# Reviewing minibinder mutations against a phage tail assembly protein

A phenylalanine lies among leucines and methionines on a helical face of the target, a tail assembly protein from an unclassified Caudoviricetes phage, or possibly one domain of it. Acidic residues and loops border this greasy surface.

Target sequence: MATYSLSDIRDAAAKRYQGLEITNGDDKFIFQNLLQLPATQRREADKILNSADDAADTDSQIELVKNLLKAVEKNGRGQELLDLLEDSPANLMEVFHAWMEATQPGEA

Starting 68-residue minibinder: MLTEKEVKEKVEKLKKEAKEKEKANPEDIFSLIKRVAELKEQVDDPEIQFTLAFGILQIAKYLLKGLQ

In silico complex, binder last:
């Protein structure tokens, strides 16, 4: 018989399905793993991702990435982080790459 | 060196694989995402890197469909 505490289950899920934390001084921005999103945020992210095939040009694709990062940010503070990036596509792409890397399961 | 055309062809193939693995398990989808991320590390062209990153988004939508 295996016995797990609720804390053990949360710890195992947090390690397997990690998010990305970005800090700026005392501010923390947490971009959640797609598999850890609460239902409301998960439905919003799904809507954004389903529109991805309709984003034919770079500007539309950049806008979709911004919207997705806002949808997965845990505390509704995603726009604050985007504002700190000063509309730099390079900075946005670094955040996006870091989020994708952090949310990949099972590093070998 | 990978061209933009070669990158788009590889991404489309991986998107097809992700669609076929929809409803499987999320680790299969994450494995496809990792393969695209490895291609991204092999290129220096920012437009190609963005194409690969956006391809990762297109594959990632199947993570959510697997949860439905």
């Amino acid at each position: 018989m295996a016995t797990y505490s609720l804390s053990d289950i949360r710890d195992a899920a947090a390690k397997r399905y990690q998010g990305l934390e970005i800090t700026n001084g005392d501010d923390k921005f947490i971009f959640q793993n797609l598999l850890q999103l609460p239902a409301t945020q998960r439905r919003e992210a799904d809507k954004i991702l389903n529109s991805a095939d309709d984003a034919a040009d770079t500007d539309s694709q950049i806008e979709l990435v911004k919207n997705l990062l806002k949808a997965v940010e845990k505390n509704g503070r995603g726009q604050e982080l985007l504002d700190l990036l000063e509309d730099s596509p390079a900075n946005l792409m670094e955040v996006f790459h870091a989020w994708m890397e952090a949310t990949q399961p099972g590093e070998a | 060196m990978l061209t933009e055309k070669e990158v788009k062809e590889k991404v489309e193939k991986l998107k097809k694989e992700a669609k076929e693995k929809e409803k499987a398990n999320p680790e299969d989808i994450f494995s496809l995402i990792k393969r695209v991320a490895e291609l991204k590390e092999q290129v220096d062209d920012p437009e190609i890197q963005f194409t690969l990153a956006f391809g990762i988004l297109q594959i990632a939508k199947y993570l959510l469909k697997g949860l439905q």

Every structure and binding effect here is a model's prediction, presumably a reasonable guess, and none is measured.

At the start, the binder's helix 3 lays F50, A53, F54, I56, L57 and L64 along the target's helices, while its K61 forms a salt bridge with target D53. Binder helix 2 reaches target H97, Q104 and P105. Each variant is made from the reference, the best design so far, and compared with it. Mutated positions always belong to the binder.

## E to Q at position 27, K to E at 34, A to S at 37, K to R at 61

With these four mutations, the binder appears to bind the target about as tightly as before. On helix 3, R61 keeps lysine's contact with target L49 and its salt bridge to D53, adding a hydrogen bond to the L49 backbone. On helix 2, S37 hydrogen-bonds to target Q104, while binder Q27 and E34 make no lasting contact. The new bonds bring no evident net benefit, and the starting design remains the reference.

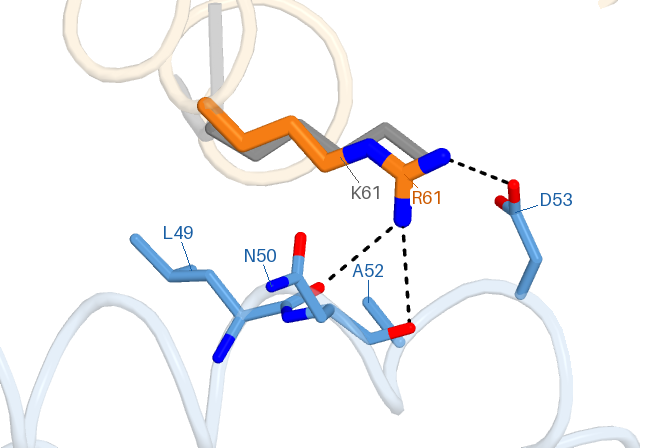
K to R at position 61 near target L49, N50, A52 and D53, with the old side chain gray, the new one orange and target residues blue. Dashes in these pictures mark polar contacts in a single prediction; only those that persist from model to model count as bonds in the text.

## P to E at position 46

For the variant with P to E at position 46, we'd expect binding roughly on par with the reference's. Neither side chain touches the target steadily from this spot on helix 3, which probably explains the indifference. The mutation is not kept.

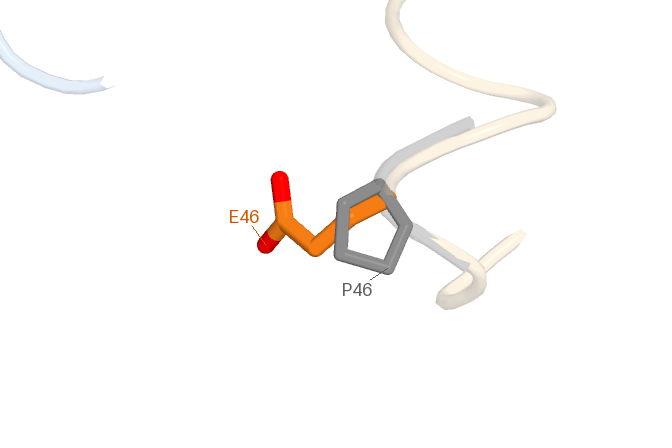
P to E at position 46, with no target residue close enough to draw.

## A to L at position 37

In comparison to the reference, the binder carrying A to L at position 37 shows a large predicted gain in affinity. Alanine only grazes target Q104, whereas leucine reaches from helix 2 to rest against target M100 and E101. The longer nonpolar side chain likely fills vacant space and buries more of the methionine. The backbone of binder F30 also gains a hydrogen bond to target Q104. This variant becomes the reference.

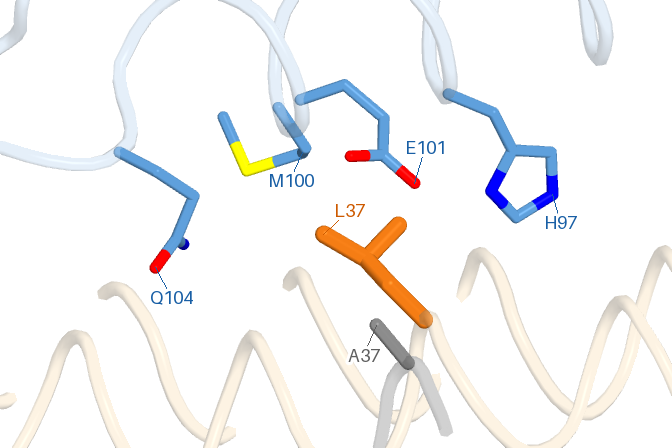
A to L at position 37, beside target H97, M100, E101 and Q104.

## F to L at position 54

According to the prediction, F to L at position 54 makes the binder better at holding the target. Phenylalanine touches target A52, A55, Q61 and L64, and leucine retains only A52 and Q61. Elsewhere, binder E47 and F50 gain contact with target T58, and binder E27 hydrogen-bonds to target Y17. A smaller side chain may let helix 3 settle more comfortably. L54 joins L37 in the reference.

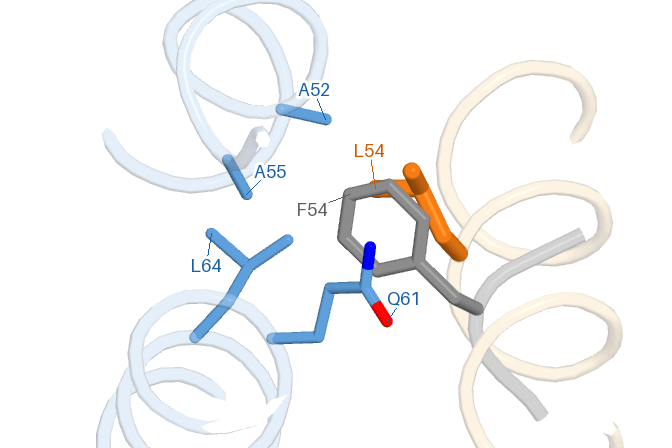
F to L at position 54, beside target A52, A55, Q61 and L64.

## F to Y at position 30, L to M at 37, F to M at 50, L to V at 54

With this set, predicted binding goes down. Binder F50 sits in a broad, mostly hydrophobic pocket, and methionine keeps target Q61, I62 and M93 but gives up T58, V65, P89 and L92. Binder M37 loses target H97, V54 loses target A52, and Y30 trades target L35 for new contacts, including a hydrogen bond to N33. The emptier pocket is a plausible cause, though no single mutation can be blamed. The reference stands.

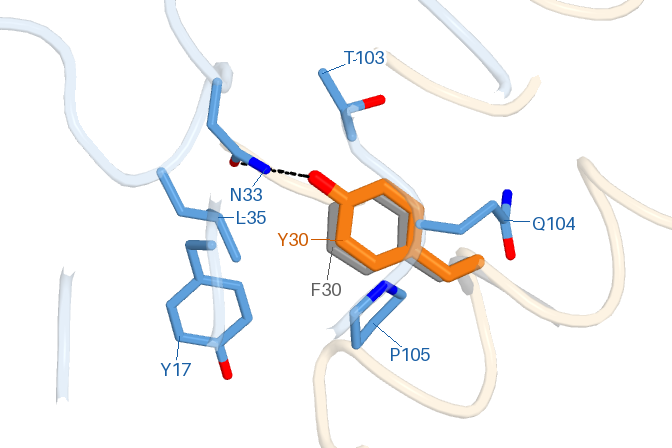
F to Y at position 30, near target Y17, N33, L35, Q104 and P105.

## L to Y at position 37, F to S at 50, T to D at 51, L to M at 64

With these mutations, the binder appears to bind far less tightly. Binder S50 and D51 both hydrogen-bond to target Q61, but the phenylalanine's packing is gone. Binder Y37 gives up target M100 and hydrogen-bonds to E101, while M64 loses target A45 and L49. Taken together, the changes suggest that polar bonds are poor compensation for buried nonpolar surface here. None is kept.

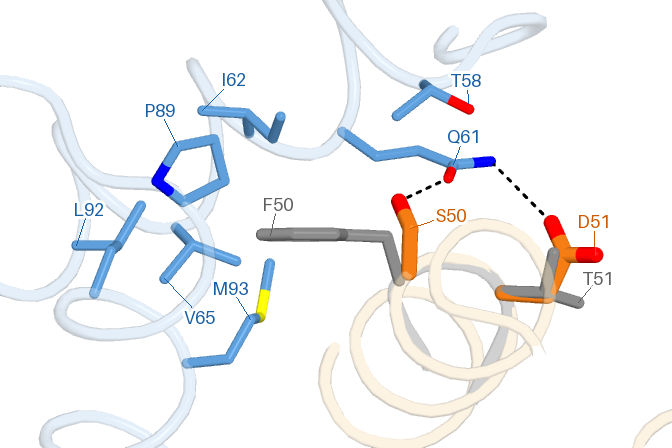
F to S at position 50 and T to D at 51, near target Q61, I62, V65, L92 and M93.

## F to Y at position 30

For F to Y at position 30 alone, we'd expect binding to be much weaker than the reference's. The helix 2 ring stays against target Y17 and P105, leaves L35, and adds contact with T103 and Q104 and a hydrogen bond to N33. Elsewhere, binder L37, E47 and Q49 lose target H97, T58 and M93, respectively. The hydroxyl may shift how this binder sits, although the local contacts hardly explain so large a drop. The reference keeps F30.

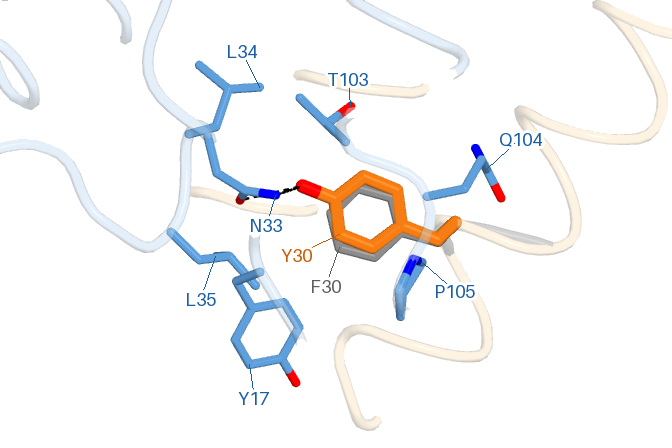
F to Y at position 30, among target Y17, N33, L35, T103, Q104 and P105.

## A to F at position 53

Compared with the reference, the binder carrying A to F at position 53 shows a large predicted loss of affinity. The ring meets the same target residues as alanine, M93 and F96, while neighboring binder F50 loses target Q61 and V65. The extra bulk probably props helix 3 away from the surface. Alanine stays.

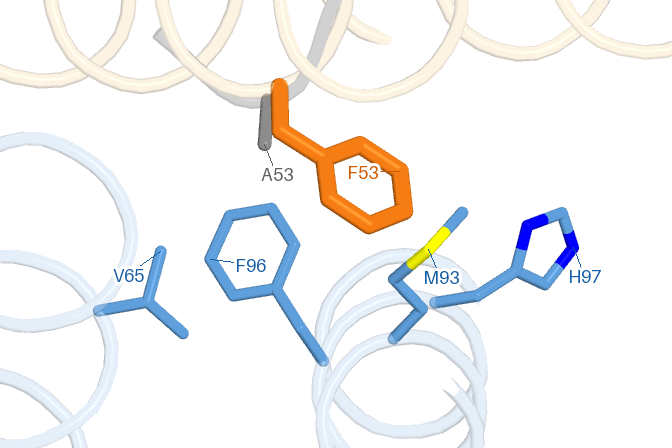
A to F at position 53, facing target V65, M93, F96 and H97.

## F to Y at position 50

According to the prediction, F to Y at position 50 makes the binder worse at holding the target. Tyrosine retains target T58, I62, P89 and M93 but loses Q61, V65 and L92. A hydroxyl is costly to bury without a partner, which may keep the ring from seating fully. The mutation is dropped.

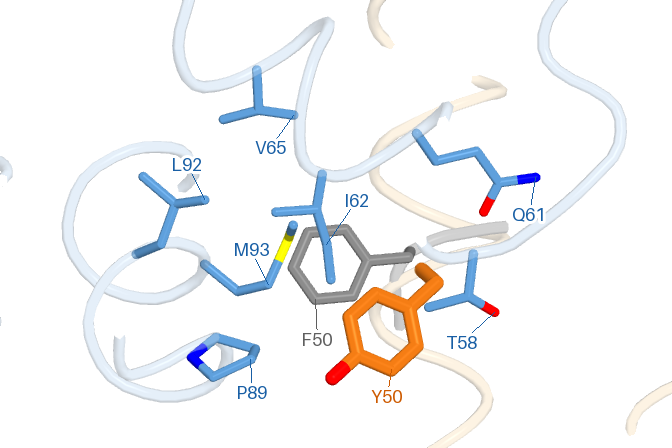
F to Y at position 50, near target I62, V65, P89, L92 and M93.

## E to Q at position 27, K to L at 34, L to M at 54, A to V at 60

Predicted binding falls sharply with this combination. Binder Q27 loses the glutamate's salt bridge to target R16 and its contacts with Y17 and P105, and binder F30 loses its backbone bond to target Q104. Binder M54 swaps target A52 for L64, L34 still meets target Q104, and V60 only skims the surface. Helix 2 may be less well anchored, but the mutations' effects cannot be separated. The reference is unchanged.

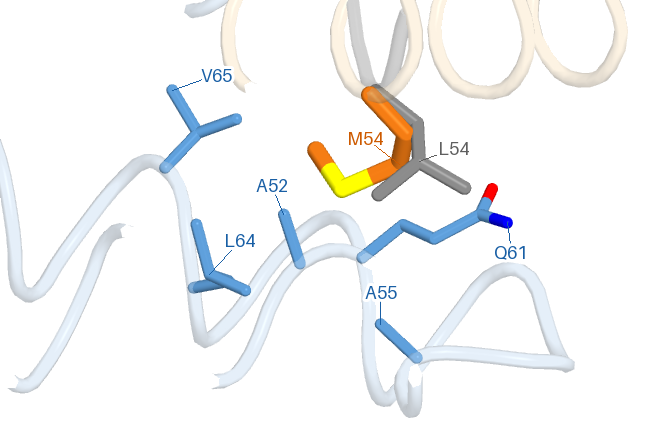
L to M at position 54, beside target A52, A55, Q61, L64 and V65.

## K to L at position 61

With K to L at position 61, the binder appears to bind far less tightly. Lysine lies against target L49 and pairs with D53, and leucine cannot supply that charge. However, the model cannot place this variant on the target with confidence, so the cause is uncertain. Lysine is retained.

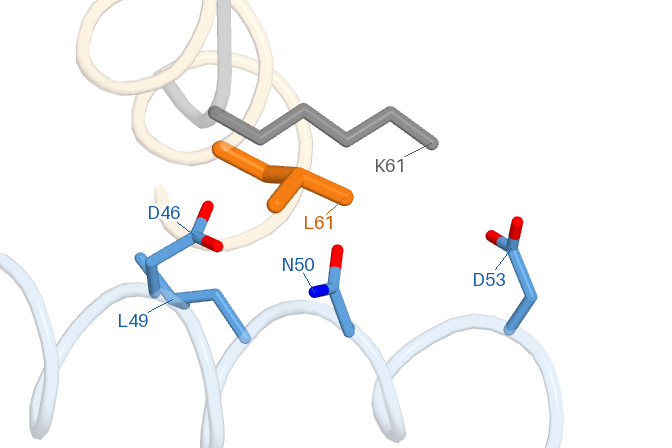
K to L at position 61, near target D46, L49, N50 and D53.

## A to G at position 53

For A to G at position 53, we'd expect weaker binding than the reference's. Alanine's methyl group nestles against target M93 and F96, which glycine scarcely reaches. Glycine also tends to destabilize helices. Considering phenylalanine's result too, this space seems to suit a small side chain, and alanine stays.

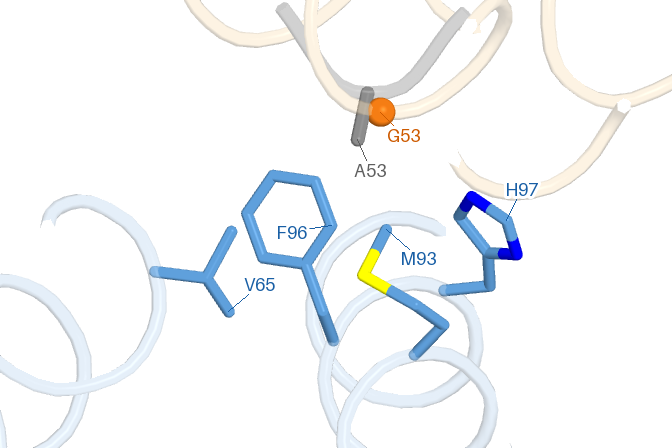
A to G at position 53, facing target V65, M93, F96 and H97.

## K to S at position 23, F to Y at 30, P to E at 46, L to V at 54

Relative to the reference, the binder carrying these four mutations shows a predicted gain in affinity. Binder Y30 hydrogen-bonds to target N33 and this time keeps L35, though the backbone bond to Q104 goes. Binder E46 now touches target P89, V54 exchanges target A52 for L64, and S23, in a loop, makes no lasting contact.

On their own in earlier references, Y30 is strongly unfavorable and E46 neutral, so the benefit seems to depend on context and cannot be assigned to one mutation. All four enter the reference.

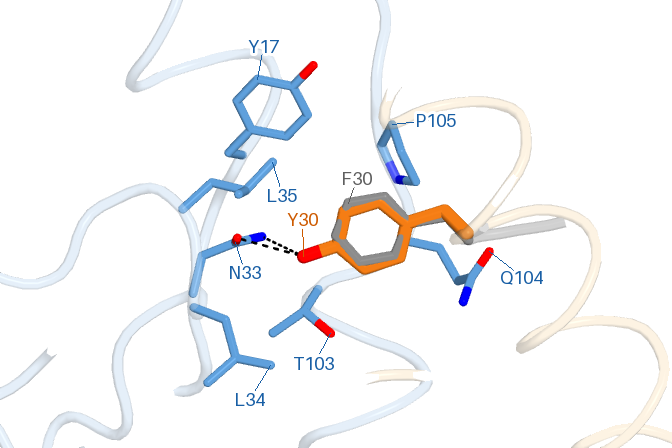
F to Y at position 30, near target Y17, N33, L35 and P105.

## K to V at position 61

According to the prediction, K to V at position 61 leaves the binder about as good at holding the target. Valine keeps the contact with target L49 and loses the salt bridge to D53. That bridge therefore looks dispensable in this reference, and lost charge alone is an incomplete explanation for the earlier leucine result. The reference keeps K61.

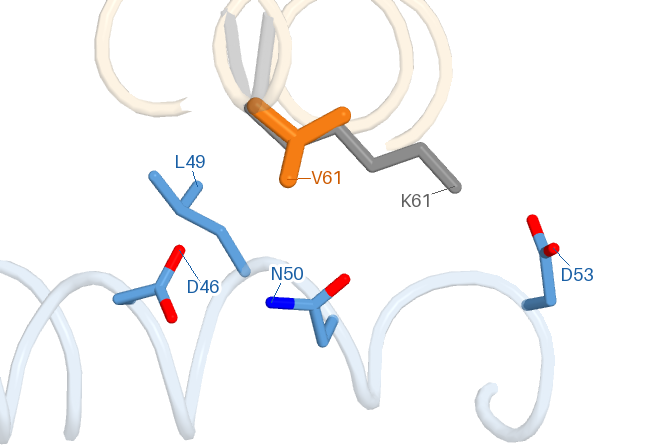
K to V at position 61, near target D46, L49, N50 and D53.

## Y to F at position 30, L to A at 37, Q to N at 49, A to L at 60

With this group, predicted binding goes down steeply. Binder A37 loses target M100 and E101, F30 lacks the hydrogen bond to target N33, and N49 only brushes target M93. Binder L60 makes new contacts with target L34, L49, W99 and M100, without rescuing the variant. Undoing the helpful leucine at 37 is a likely contributor, although crowding at 60 could also matter. The group is discarded.

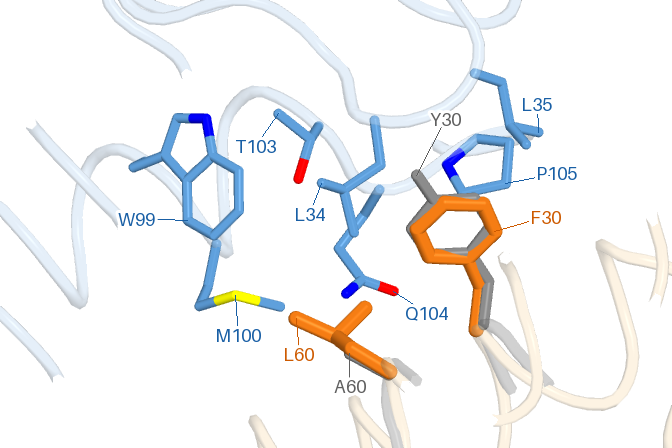
Y to F at position 30 and A to L at 60, with target L34, L35, W99, M100 and P105.

## Y to N at position 30, K to D at 40, Q to S at 49, Q to H at 68

With these mutations, the binder appears to bind much less tightly. Without a ring, binder N30 keeps only target P105, losing Y17, L35 and N33. Binder D40 hydrogen-bonds to target H97 but forfeits lysine's salt bridge to E101, and binder E41 now lies close to that same negative charge. Binder S49 and H68 make little or no contact. Lost packing and charge repulsion may both contribute, and the reference stands.

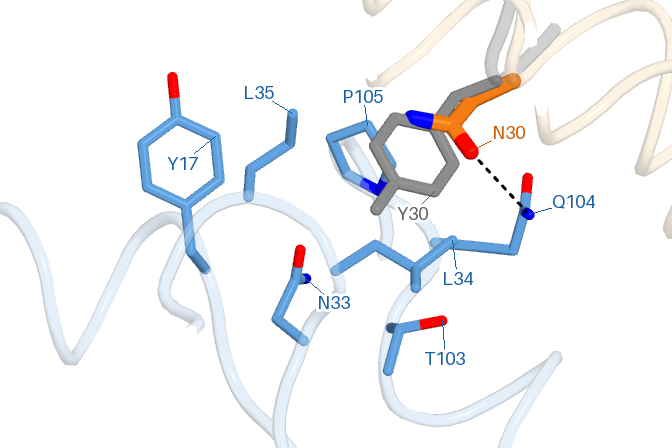
Y to N at position 30, near target Y17, N33, L35 and P105.

## E to D at position 46, V to P at 54, Q to N at 58, L to A at 67

For this variant, we'd expect binding to be far weaker than the reference's. Binder D46 no longer reaches target P89, P54 keeps target Q61 but loses L64, and A67 loses an already faint contact. Binder N58 preserves the hydrogen bond to target D53. Proline in the middle of helix 3 is the main suspect because it disrupts backbone hydrogen bonding, though it is not tested alone. Nothing is carried forward.

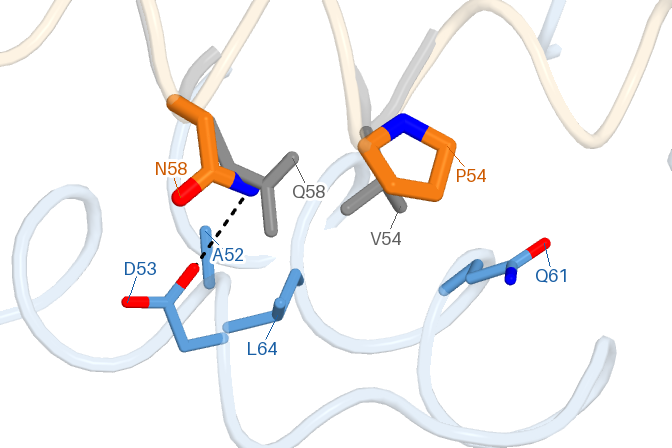
V to P at position 54 and Q to N at 58, beside target A52, D53, Q61 and L64.

## E to R at position 27

In comparison to the reference, the binder carrying E to R at position 27 shows essentially no change in predicted affinity. The salt bridge to target R16 and contact with P105 give way to neighboring positive charges. Flexible side chains at the rim can often be screened by water, which may explain the tolerance. E27 stays.

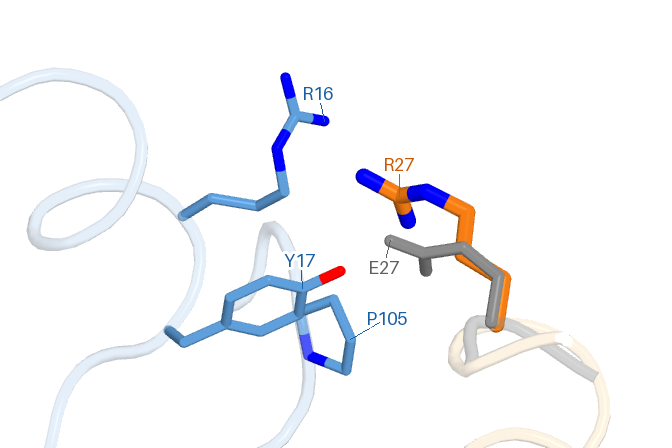
E to R at position 27, near target R16, Y17 and P105.

## The resulting design

The best design overall has this sequence: MLTEKEVKEKVEKLKKEAKEKESANPEDIYSLIKRVLELKEQVDDEEIQFTLAVGILQIAKYLLKGLQ

It differs from the start by K to S at position 23, F to Y at 30, A to L at 37, P to E at 46 and F to V at 54. It is predicted to bind far better, with a confidently modelled interface.

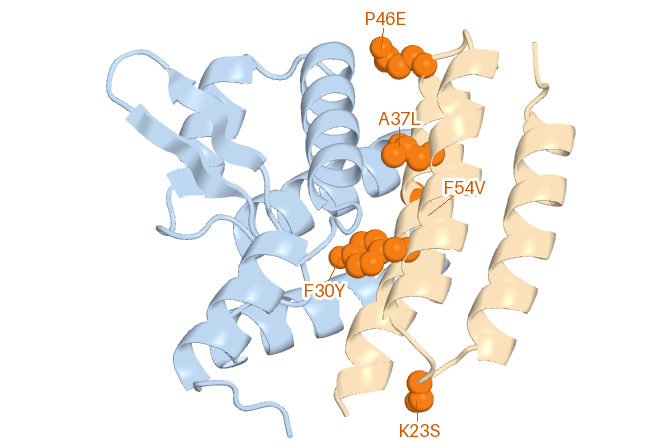
The whole final complex, with the target pale blue, the binder pale orange and side chains that differ from the start as orange spheres.

## What this target wants from a binder

The predictions favor a closely fitted, nonpolar face on binder helix 3. Position 50 does best with phenylalanine in the pocket of target I62, V65, L92 and M93. Position 53 suits alanine against target M93 and F96, and position 54 suits a modest aliphatic side chain, leucine or, in the final combination, valine. Binder I56, L57 and L64 extend this face across target M100, F96 and L49, though none is mutated alone.

On binder helix 2, the clearest predicted gain comes from leucine at 37, against target M100 and E101. Position 30 appears to want an aromatic ring near target Y17, L35 and P105, with the choice of phenylalanine or tyrosine depending on the rest of the binder. Lysine at 40 complements target E101. The salt bridges from binder positions 27 and 61 can each be lost at little predicted cost in the final design, although leucine at 61 fares badly in an earlier reference.

The predictions argue against a hydroxyl at 50, a bulky ring or glycine at 53 and, less directly, proline within helix 3 or an acid at 40. Above all, they favor side chains that fit the available nonpolar space over those that merely add contacts.